Engineer: The target is small ribosomal subunit protein uS4 from Hadesarchaea archaeon: MKRQRKKYQKPLRPWDAERMQVEEKLVGRYGLKNKRELWRMQAILRGWRSQARRLLASKGVQAERETKQLLSRLHRLGLVGENATLDDVLGLTLENVLERRLQTVVWRRGLARSSKHARQLITHRKLLLDGEVVCSPSLLLERGMEEKLEVRD

The starting minibinder is: EKIKIEDYFILLIEFIAELIYNFPEFPNSENAEEYLEEFEEEFPYLFEELIYKIEQDEDGDEEDYEELLNVFDIYDIVIDFFEEEIEEQ

Here is the predicted structure of the unmutated complex.
């Protein structure tokens, strides 16, 4: 089969090579399967930041309620503290989110020798969370659940 | 005229559909793996264009990022399917 012709022209951007290098480093550092896992986390973070920007410009009881809900959600994920503000959400980095991935937490707590080893443990059903087998390396682990992680035979 | 956020989502879906439609001999092509790799190289540019549009457009908000994640789910399923088909050859 002949190669398919591209349907649209992609722009050549001077920073594309630099971005690719940063993405490759992050994929390697956190033991991700591919760049798509990274882009998914980026989209999640940008959504939270977009909500925070909108709420900073908003006034009223509904905006205050939504602010509390967003901050409570991020606090449950271990990304912000109890007294966090919307500015703290804007200060979140992609690395902050990546650190809350189950794969990363398993590695950081010393249950695995490396991030790649942590991924193997999870995908081979060797990891228990509160007594239950967990198989998703990309799970964003809630605050306090780290103590409930166990490796099984 | 200006391309709206909704039009970018349509382009992303059409991009995914193009893989299915224009590769009728997939996975029987000896170039199937190279073809899939070229398709995957284009997705980051469409993704970045959409993010840029969401951030620059006054109408962009967090619901657009939620929709982007839905498109990602579809994309992942389609790519994984074709990767499996290639491996079975």
């Amino acid at each position: 089969m002949k190669r398919q012709r591209k349907k649209y022209q992609k722009p050549l951007r001077p920073w594309d090579a630099e971005r690719m290098q940063v993405e490759e480093k992050l994929v390697g550092r956190y033991g991700l399967k591919n760049k798509r896992e990274l882009w998914r986390m980026q989209a999640i973070l940008r959504g939270w930041r977009s909500q925070a920007r909108r709420l900073l410009a908003s006034k009223g009881v509904q905006a205050e309620r939504e602010t509390k809900q967003l901050l409570s959600r991020l606090h449950r994920l271990g990304l912000v503290g109890e007294n966090a503000t919307l500015d703290d959400v804007l200060g979140l980095t992609l690395e902050n989110v990546l650190e809350r991935r189950l794969q990363t937490v398993v590695w950081r707590r010393g249950l695995a020798r490396s991030s790649k080893h942590a991924r193997q443990l999870i995908t081979h059903r060797k990891l228990l969370l509160d007594g239950e087998v967990v198989c998703s390396p990309s799970l964003l682990l809630e605050r306090g659940m780290e103590e409930k992680l166990e490796v099984r035979d | 005229e200006k391309i709206k956020i909704e039009d970018y989502f349509i382009l992303l879906i059409e991009f995914i559909a193009e893989l299915i439609y224009n590769f009728p001999e997939f996975p029987n092509s000896e170039n199937a793996e190279e073809y899939l790799e070229e398709f995957e190289e284009e997705f980051p540019y469409l993704f970045e264009e959409l993010i840029y549009k969401i951030e620059q457009d006054e109408d962009g908000d967090e619901e657009d990022y939620e929709e982007l994640l839905n498109v990602f789910d579809i994309y992942d399923i389609v790519i994984d399917f074709f990767e499996e088909e290639i491996e079975e050859q």

What is the site like?

Analyst: It is rich in arginine. Target helices present R36, R40 and R46 around a nonpolar patch at W39, A43 and I44, with N-terminal loop residues nearby. The binder meets it mainly through helices 2 and 3. Every structure and binding outcome here is computed, with none measured.

Engineer: Are P44A, I51L and Y65W together likely to hurt binding?

Analyst: No, they are predicted to help greatly, and this design becomes the current lead. In helix 2, A44 keeps proline's contact with target W39, while L51 extends from target R46 to A43. In helix 3, W65 still covers target R46 and G47 but leaves S50. The binder shifts, and its E48 and E83 gain salt bridges to R46 and R36. Removing a helical proline and improving the nonpolar fit could both help, but no single change can be credited.

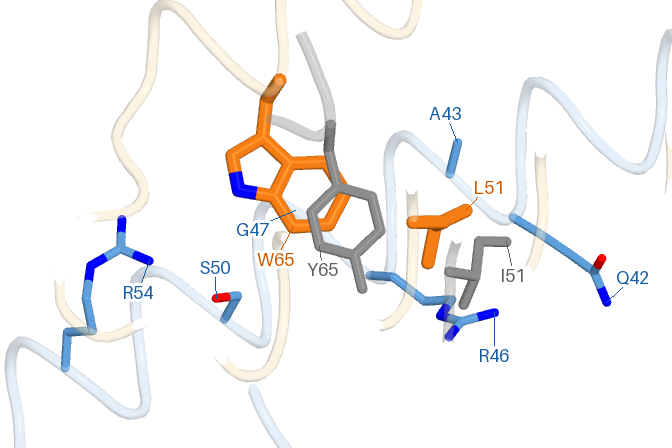
Y65W and I51L near target A43, R46 and G47, with old side chains gray, new ones orange and target residues blue. Only one of the repeated predictions is pictured each time, with dashes for its possible hydrogen bonds; some don't hold up in repeat predictions, and the text doesn't count them.

Engineer: Does I79M improve on that?

Analyst: Yes, the prediction is better, so it joins the current lead. Both side chains at this helix 3 position rest against target R36, and binder E40 now also packs against R36 and W39. Flexible methionine may fit along the arginine better than branched isoleucine.

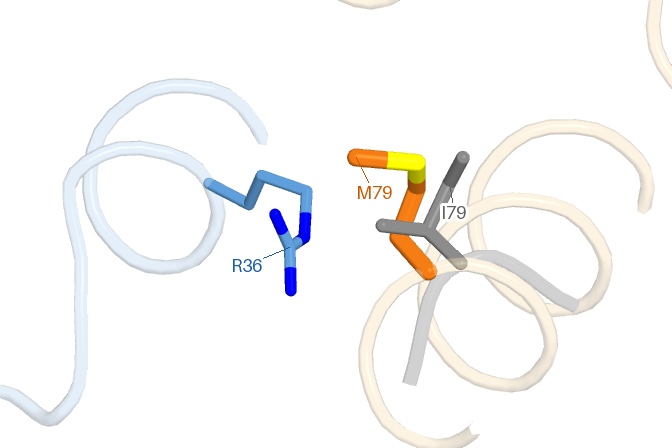
I79M beside target R36.

Engineer: How does binding shift with F39Y, Y52D and D76S?

Analyst: Predicted binding hardly moves, so the current lead stays. Binder position 39 trades a glancing contact with target R3 for packing on R5. D52 pairs with target R46 where tyrosine had no stable contact, while S76 gives up the salt bridge to R36. Gains and losses may cancel.

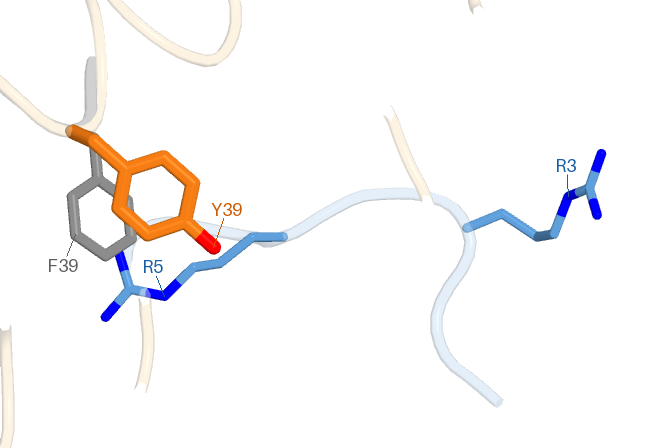
F39Y with target R3 and R5.

Engineer: Are N31W, L51E and E55W tolerated?

Analyst: No, predicted affinity falls sharply, and there is no reliable pose. Binder loop residue N31 had no lasting contact, but L51 packed against target A43 and R46, and E55 paired with R46. Putting charge on that nonpolar contact while removing a salt bridge is a plausible cause.

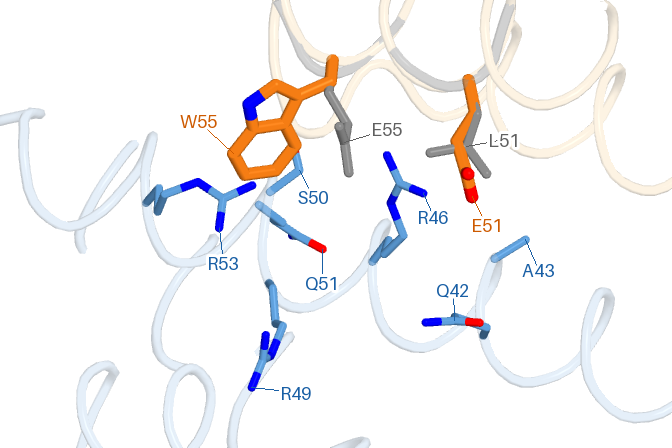
E55W and L51E overlaid on the lead's pose near target A43 and R46.

Engineer: Is F72D likely to hurt?

Analyst: Yes, badly, according to the prediction, which finds no dependable placement. The helix 3 phenylalanine lay against target R36, W39 and R40. Aspartate suits arginine's charge, but presumably cannot replace a ring covering tryptophan and the arginines' hydrocarbon stems.

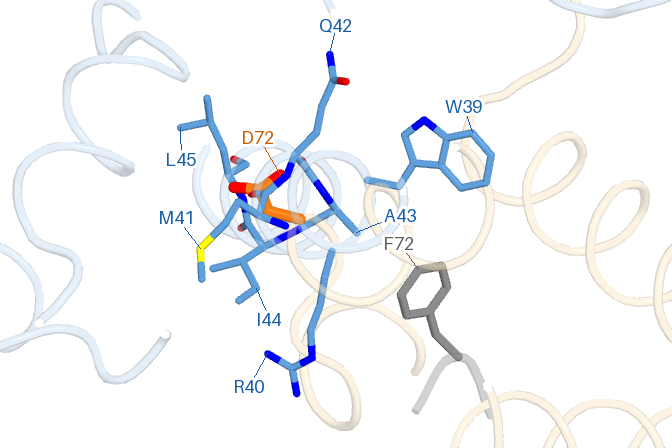
F72D overlaid on the lead's pose near target W39 and R40.

Engineer: Do F15I, N22S and E55K bring an improvement?

Analyst: No, a large predicted regression, with the pose uncertain. Binder F15 and N22, in helix 1, had no persistent target contact. E55K puts a positive charge where an acid paired with target R46, so repulsion is plausible, though the other changes could disturb the fold.

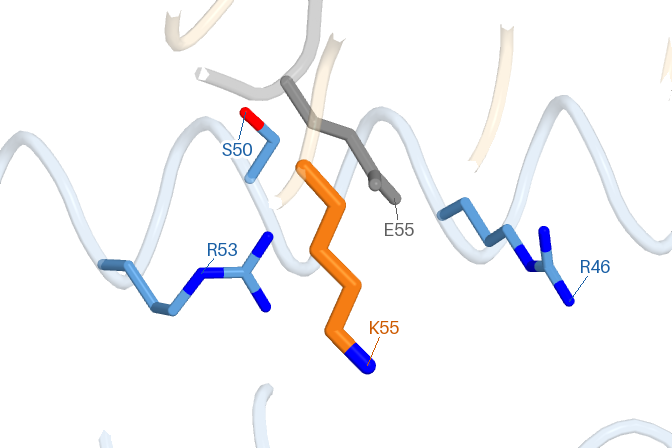
E55K near target R46, S50 and R53.

Engineer: Which way does E48L move binding?

Analyst: Downward, in the model. The helix 2 glutamate formed a salt bridge with target R46, whereas leucine only grazes R19 and Q42. The binder repositions, bringing its F47 against W39 and E55 to R53, but those gains apparently do not compensate.

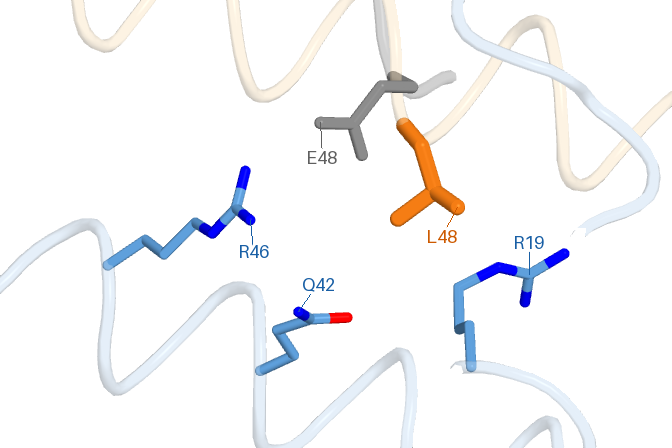
E48L with target R19, Q42 and R46.

Engineer: Can the binder take Y21E without losing affinity?

Analyst: Yes, predicted affinity is about the same. Neither residue at this helix 1 position holds a target contact, so the added acid has no steady partner.

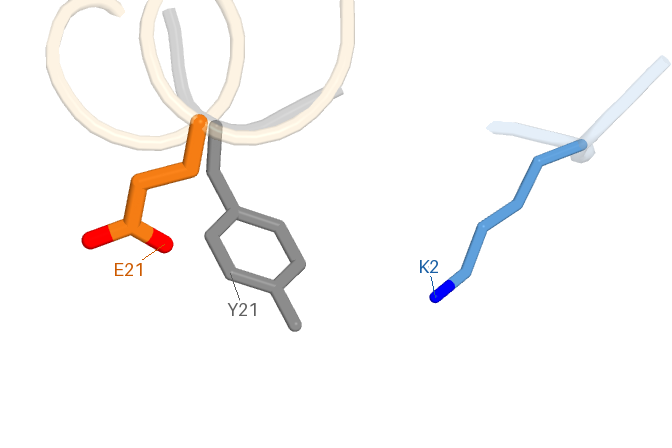
Y21E near target K2.

Engineer: Would E38Q weaken the interaction?

Analyst: No, it is predicted to stay much the same. In the current lead, this helix 2 glutamate has no stable contact, and glutamine merely brushes target K10. The charge seems dispensable.

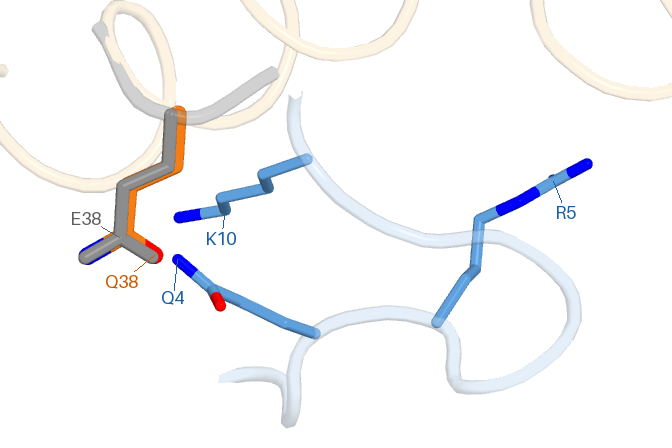
E38Q near target Q4, R5 and K10.

Engineer: Is E42D an improvement?

Analyst: No, computed binding is neither better nor worse. In helix 2, glutamate skimmed target R3, while the shorter aspartate packs against K6 and forms a salt bridge with it. An extra pair at this peripheral loop seems to add little.

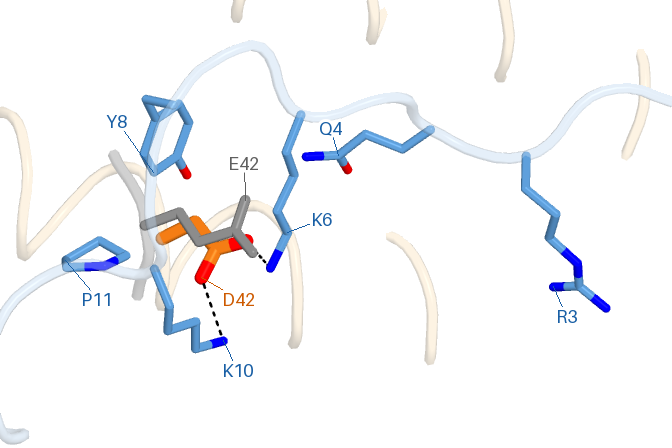
E42D with target R3 and K6.

Engineer: How does binding respond to F47V, E48M and D73S?

Analyst: It drops steeply in the prediction, leaving no trustworthy pose. Binder F47 packed on target A43, while E48 and D73 paired with R46 and R40. Losing the E48 acid fits the E48L result, and the other changes may deepen the loss.

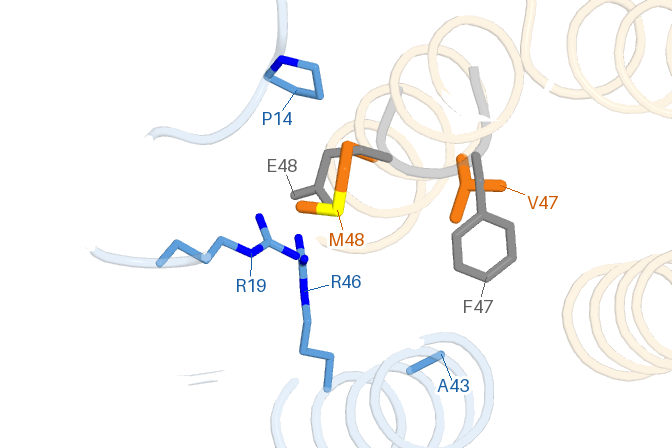
E48M and F47V overlaid on the lead's pose near target A43 and R46.

Engineer: Does affinity survive N31I, Y35L and E41Q?

Analyst: No, it is predicted to fall heavily, and the placement is unresolved. Binder Y35, in helix 2, packed against target M1 and R3, whereas E41 only grazed R13 and N31 had no firm contact. The lost ring is a suspect, but is not isolated.

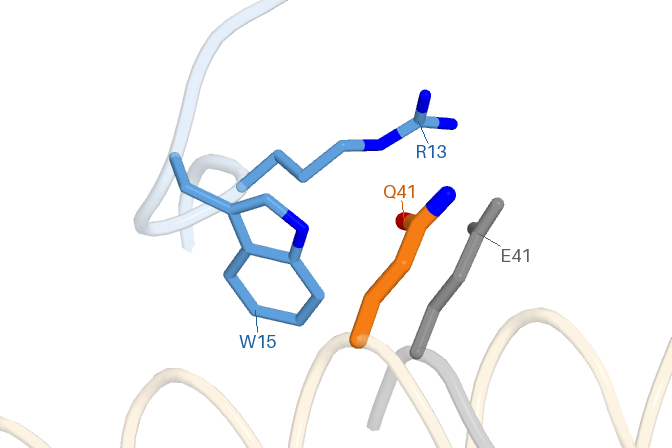
E41Q overlaid on the lead's pose near target R13 and W15.

Engineer: Is A44F harmful?

Analyst: No, modelled binding is roughly unchanged. Alanine touched target W15 and W39; phenylalanine keeps W39 and exchanges W15 for R19. There seems to be room for a ring, but no reward.

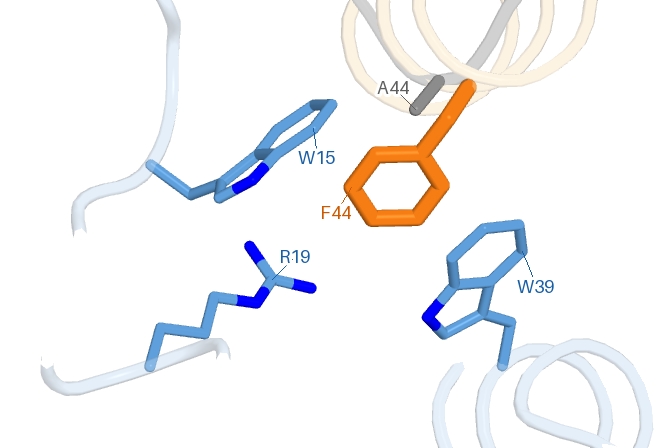
A44F with target W15, R19 and W39.

Engineer: Do Y35V, E42K and M79E improve binding?

Analyst: No, they are predicted to be far worse, without a credible pose. The binder loses Y35's ring against target M1 and R3, gains a positive charge near R3, and swaps M79's packing on R36 for an acid. Any of these could contribute.

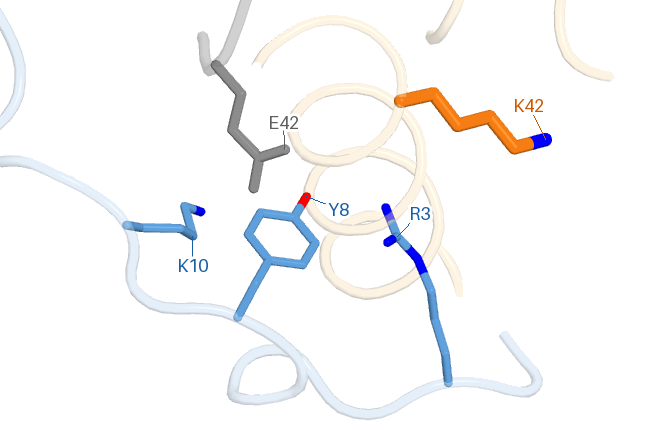
E42K overlaid on the lead's pose near target R3, Y8 and K10.

Engineer: What shift comes with E25H, E58A and D76N?

Analyst: A predicted decline. Binder positions 25, in helix 1, and 58, in a loop, lack steady contacts before and after. N76 packs against and hydrogen-bonds to target R36 in place of a salt bridge. The design containing D76S lost that bridge without a net cost, so the reduced negative charge overall may be what matters.

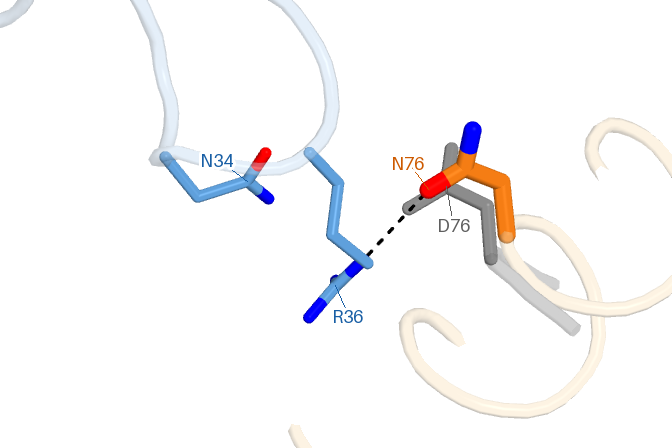
D76N with target N34 and R36.

Engineer: Are E38N, F39D and E41D tolerated?

Analyst: No, the predicted loss is large, and no pose is convincing. In helix 2, E38 had no stable contact, and F39 and E41 only brushed target R3 and R13. Those contacts do not explain it, though asparagine and aspartate may destabilize the helix.

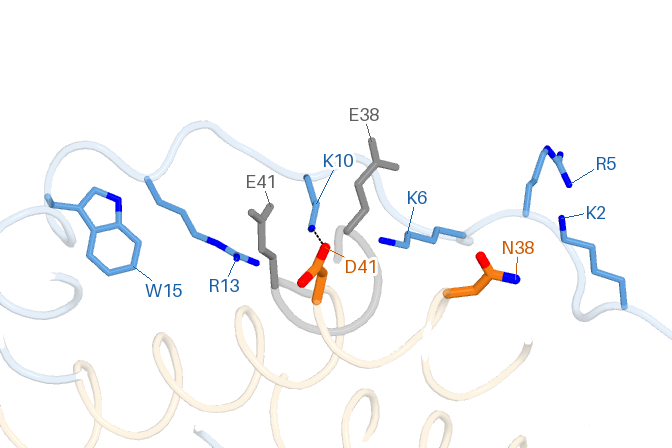
E41D and E38N near target K10, R13 and W15.

Engineer: Is E83L likely to hurt?

Analyst: Yes, severely, in the prediction. This helix 3 glutamate formed a salt bridge with target R36, which leucine scarcely reaches. The charge pair appears important, even with other binder acids around that arginine.

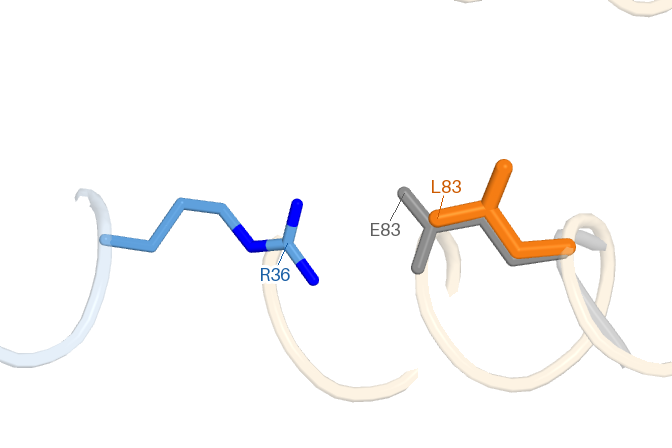
E83L beside target R36, with the old binder overlaid on the new pose.

Engineer: Does L69F represent an improvement?

Analyst: No, predicted binding is about level. In helix 3, leucine packed on target I44, and phenylalanine also reaches R40 and A43. Binder F15 gains contact with target Y8, but W65 loses R46, perhaps offsetting the gain.

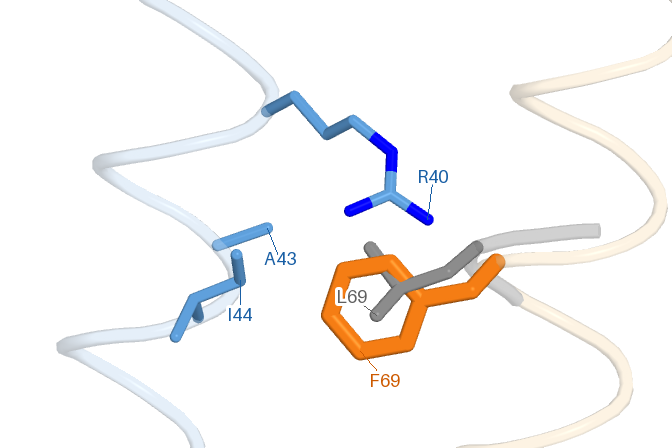
L69F with target R40, A43 and I44.

Engineer: Which design is best overall?

Analyst: The one carrying P44A, I51L, Y65W and I79M, predicted to bind far better than the start, with a confidently modelled interface: EKIKIEDYFILLIEFIAELIYNFPEFPNSENAEEYLEEFEEEFAYLFEELLYKIEQDEDGDEEDWEELLNVFDIYDIVMDFFEEEIEEQ

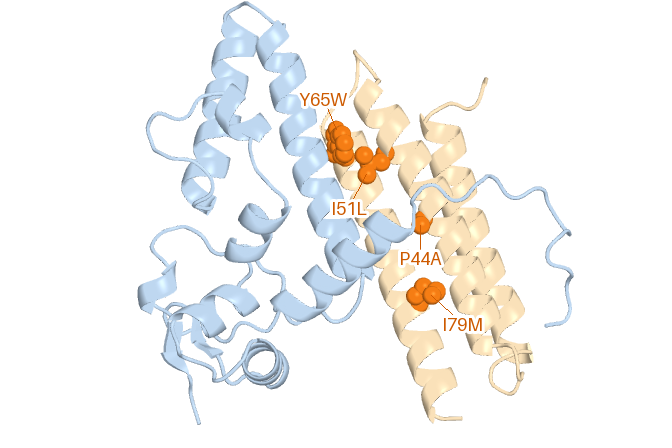
The final complex, with the target pale blue, the binder pale orange and side chains differing from the start as orange spheres.

Engineer: What does this target want from a binder?

Analyst: The predictions favor nonpolar packing bordered by acids. On the binder, that means aromatic F72 against target R36, W39 and R40, and methionine at 79 along R36. F47, L51, W65 and L69 cover the stretch from target A43 to S50, and positions 44 and 69 accept a phenylalanine without benefit.

The best-supported acids are binder E48, facing target R46, and E83, facing R36. E40, E55, D73, D76 and D80 also form salt bridges, but have no individual test. Y35 looks worth keeping, though that evidence comes only from combined changes.

The predictions argue against replacing E48 or E83 with a hydrophobe, or trading F72 for an acid. More tentatively, they disfavor positive charge facing the arginines and clusters of poor helix formers in helix 2. Extra contacts alone do not ensure better predicted binding.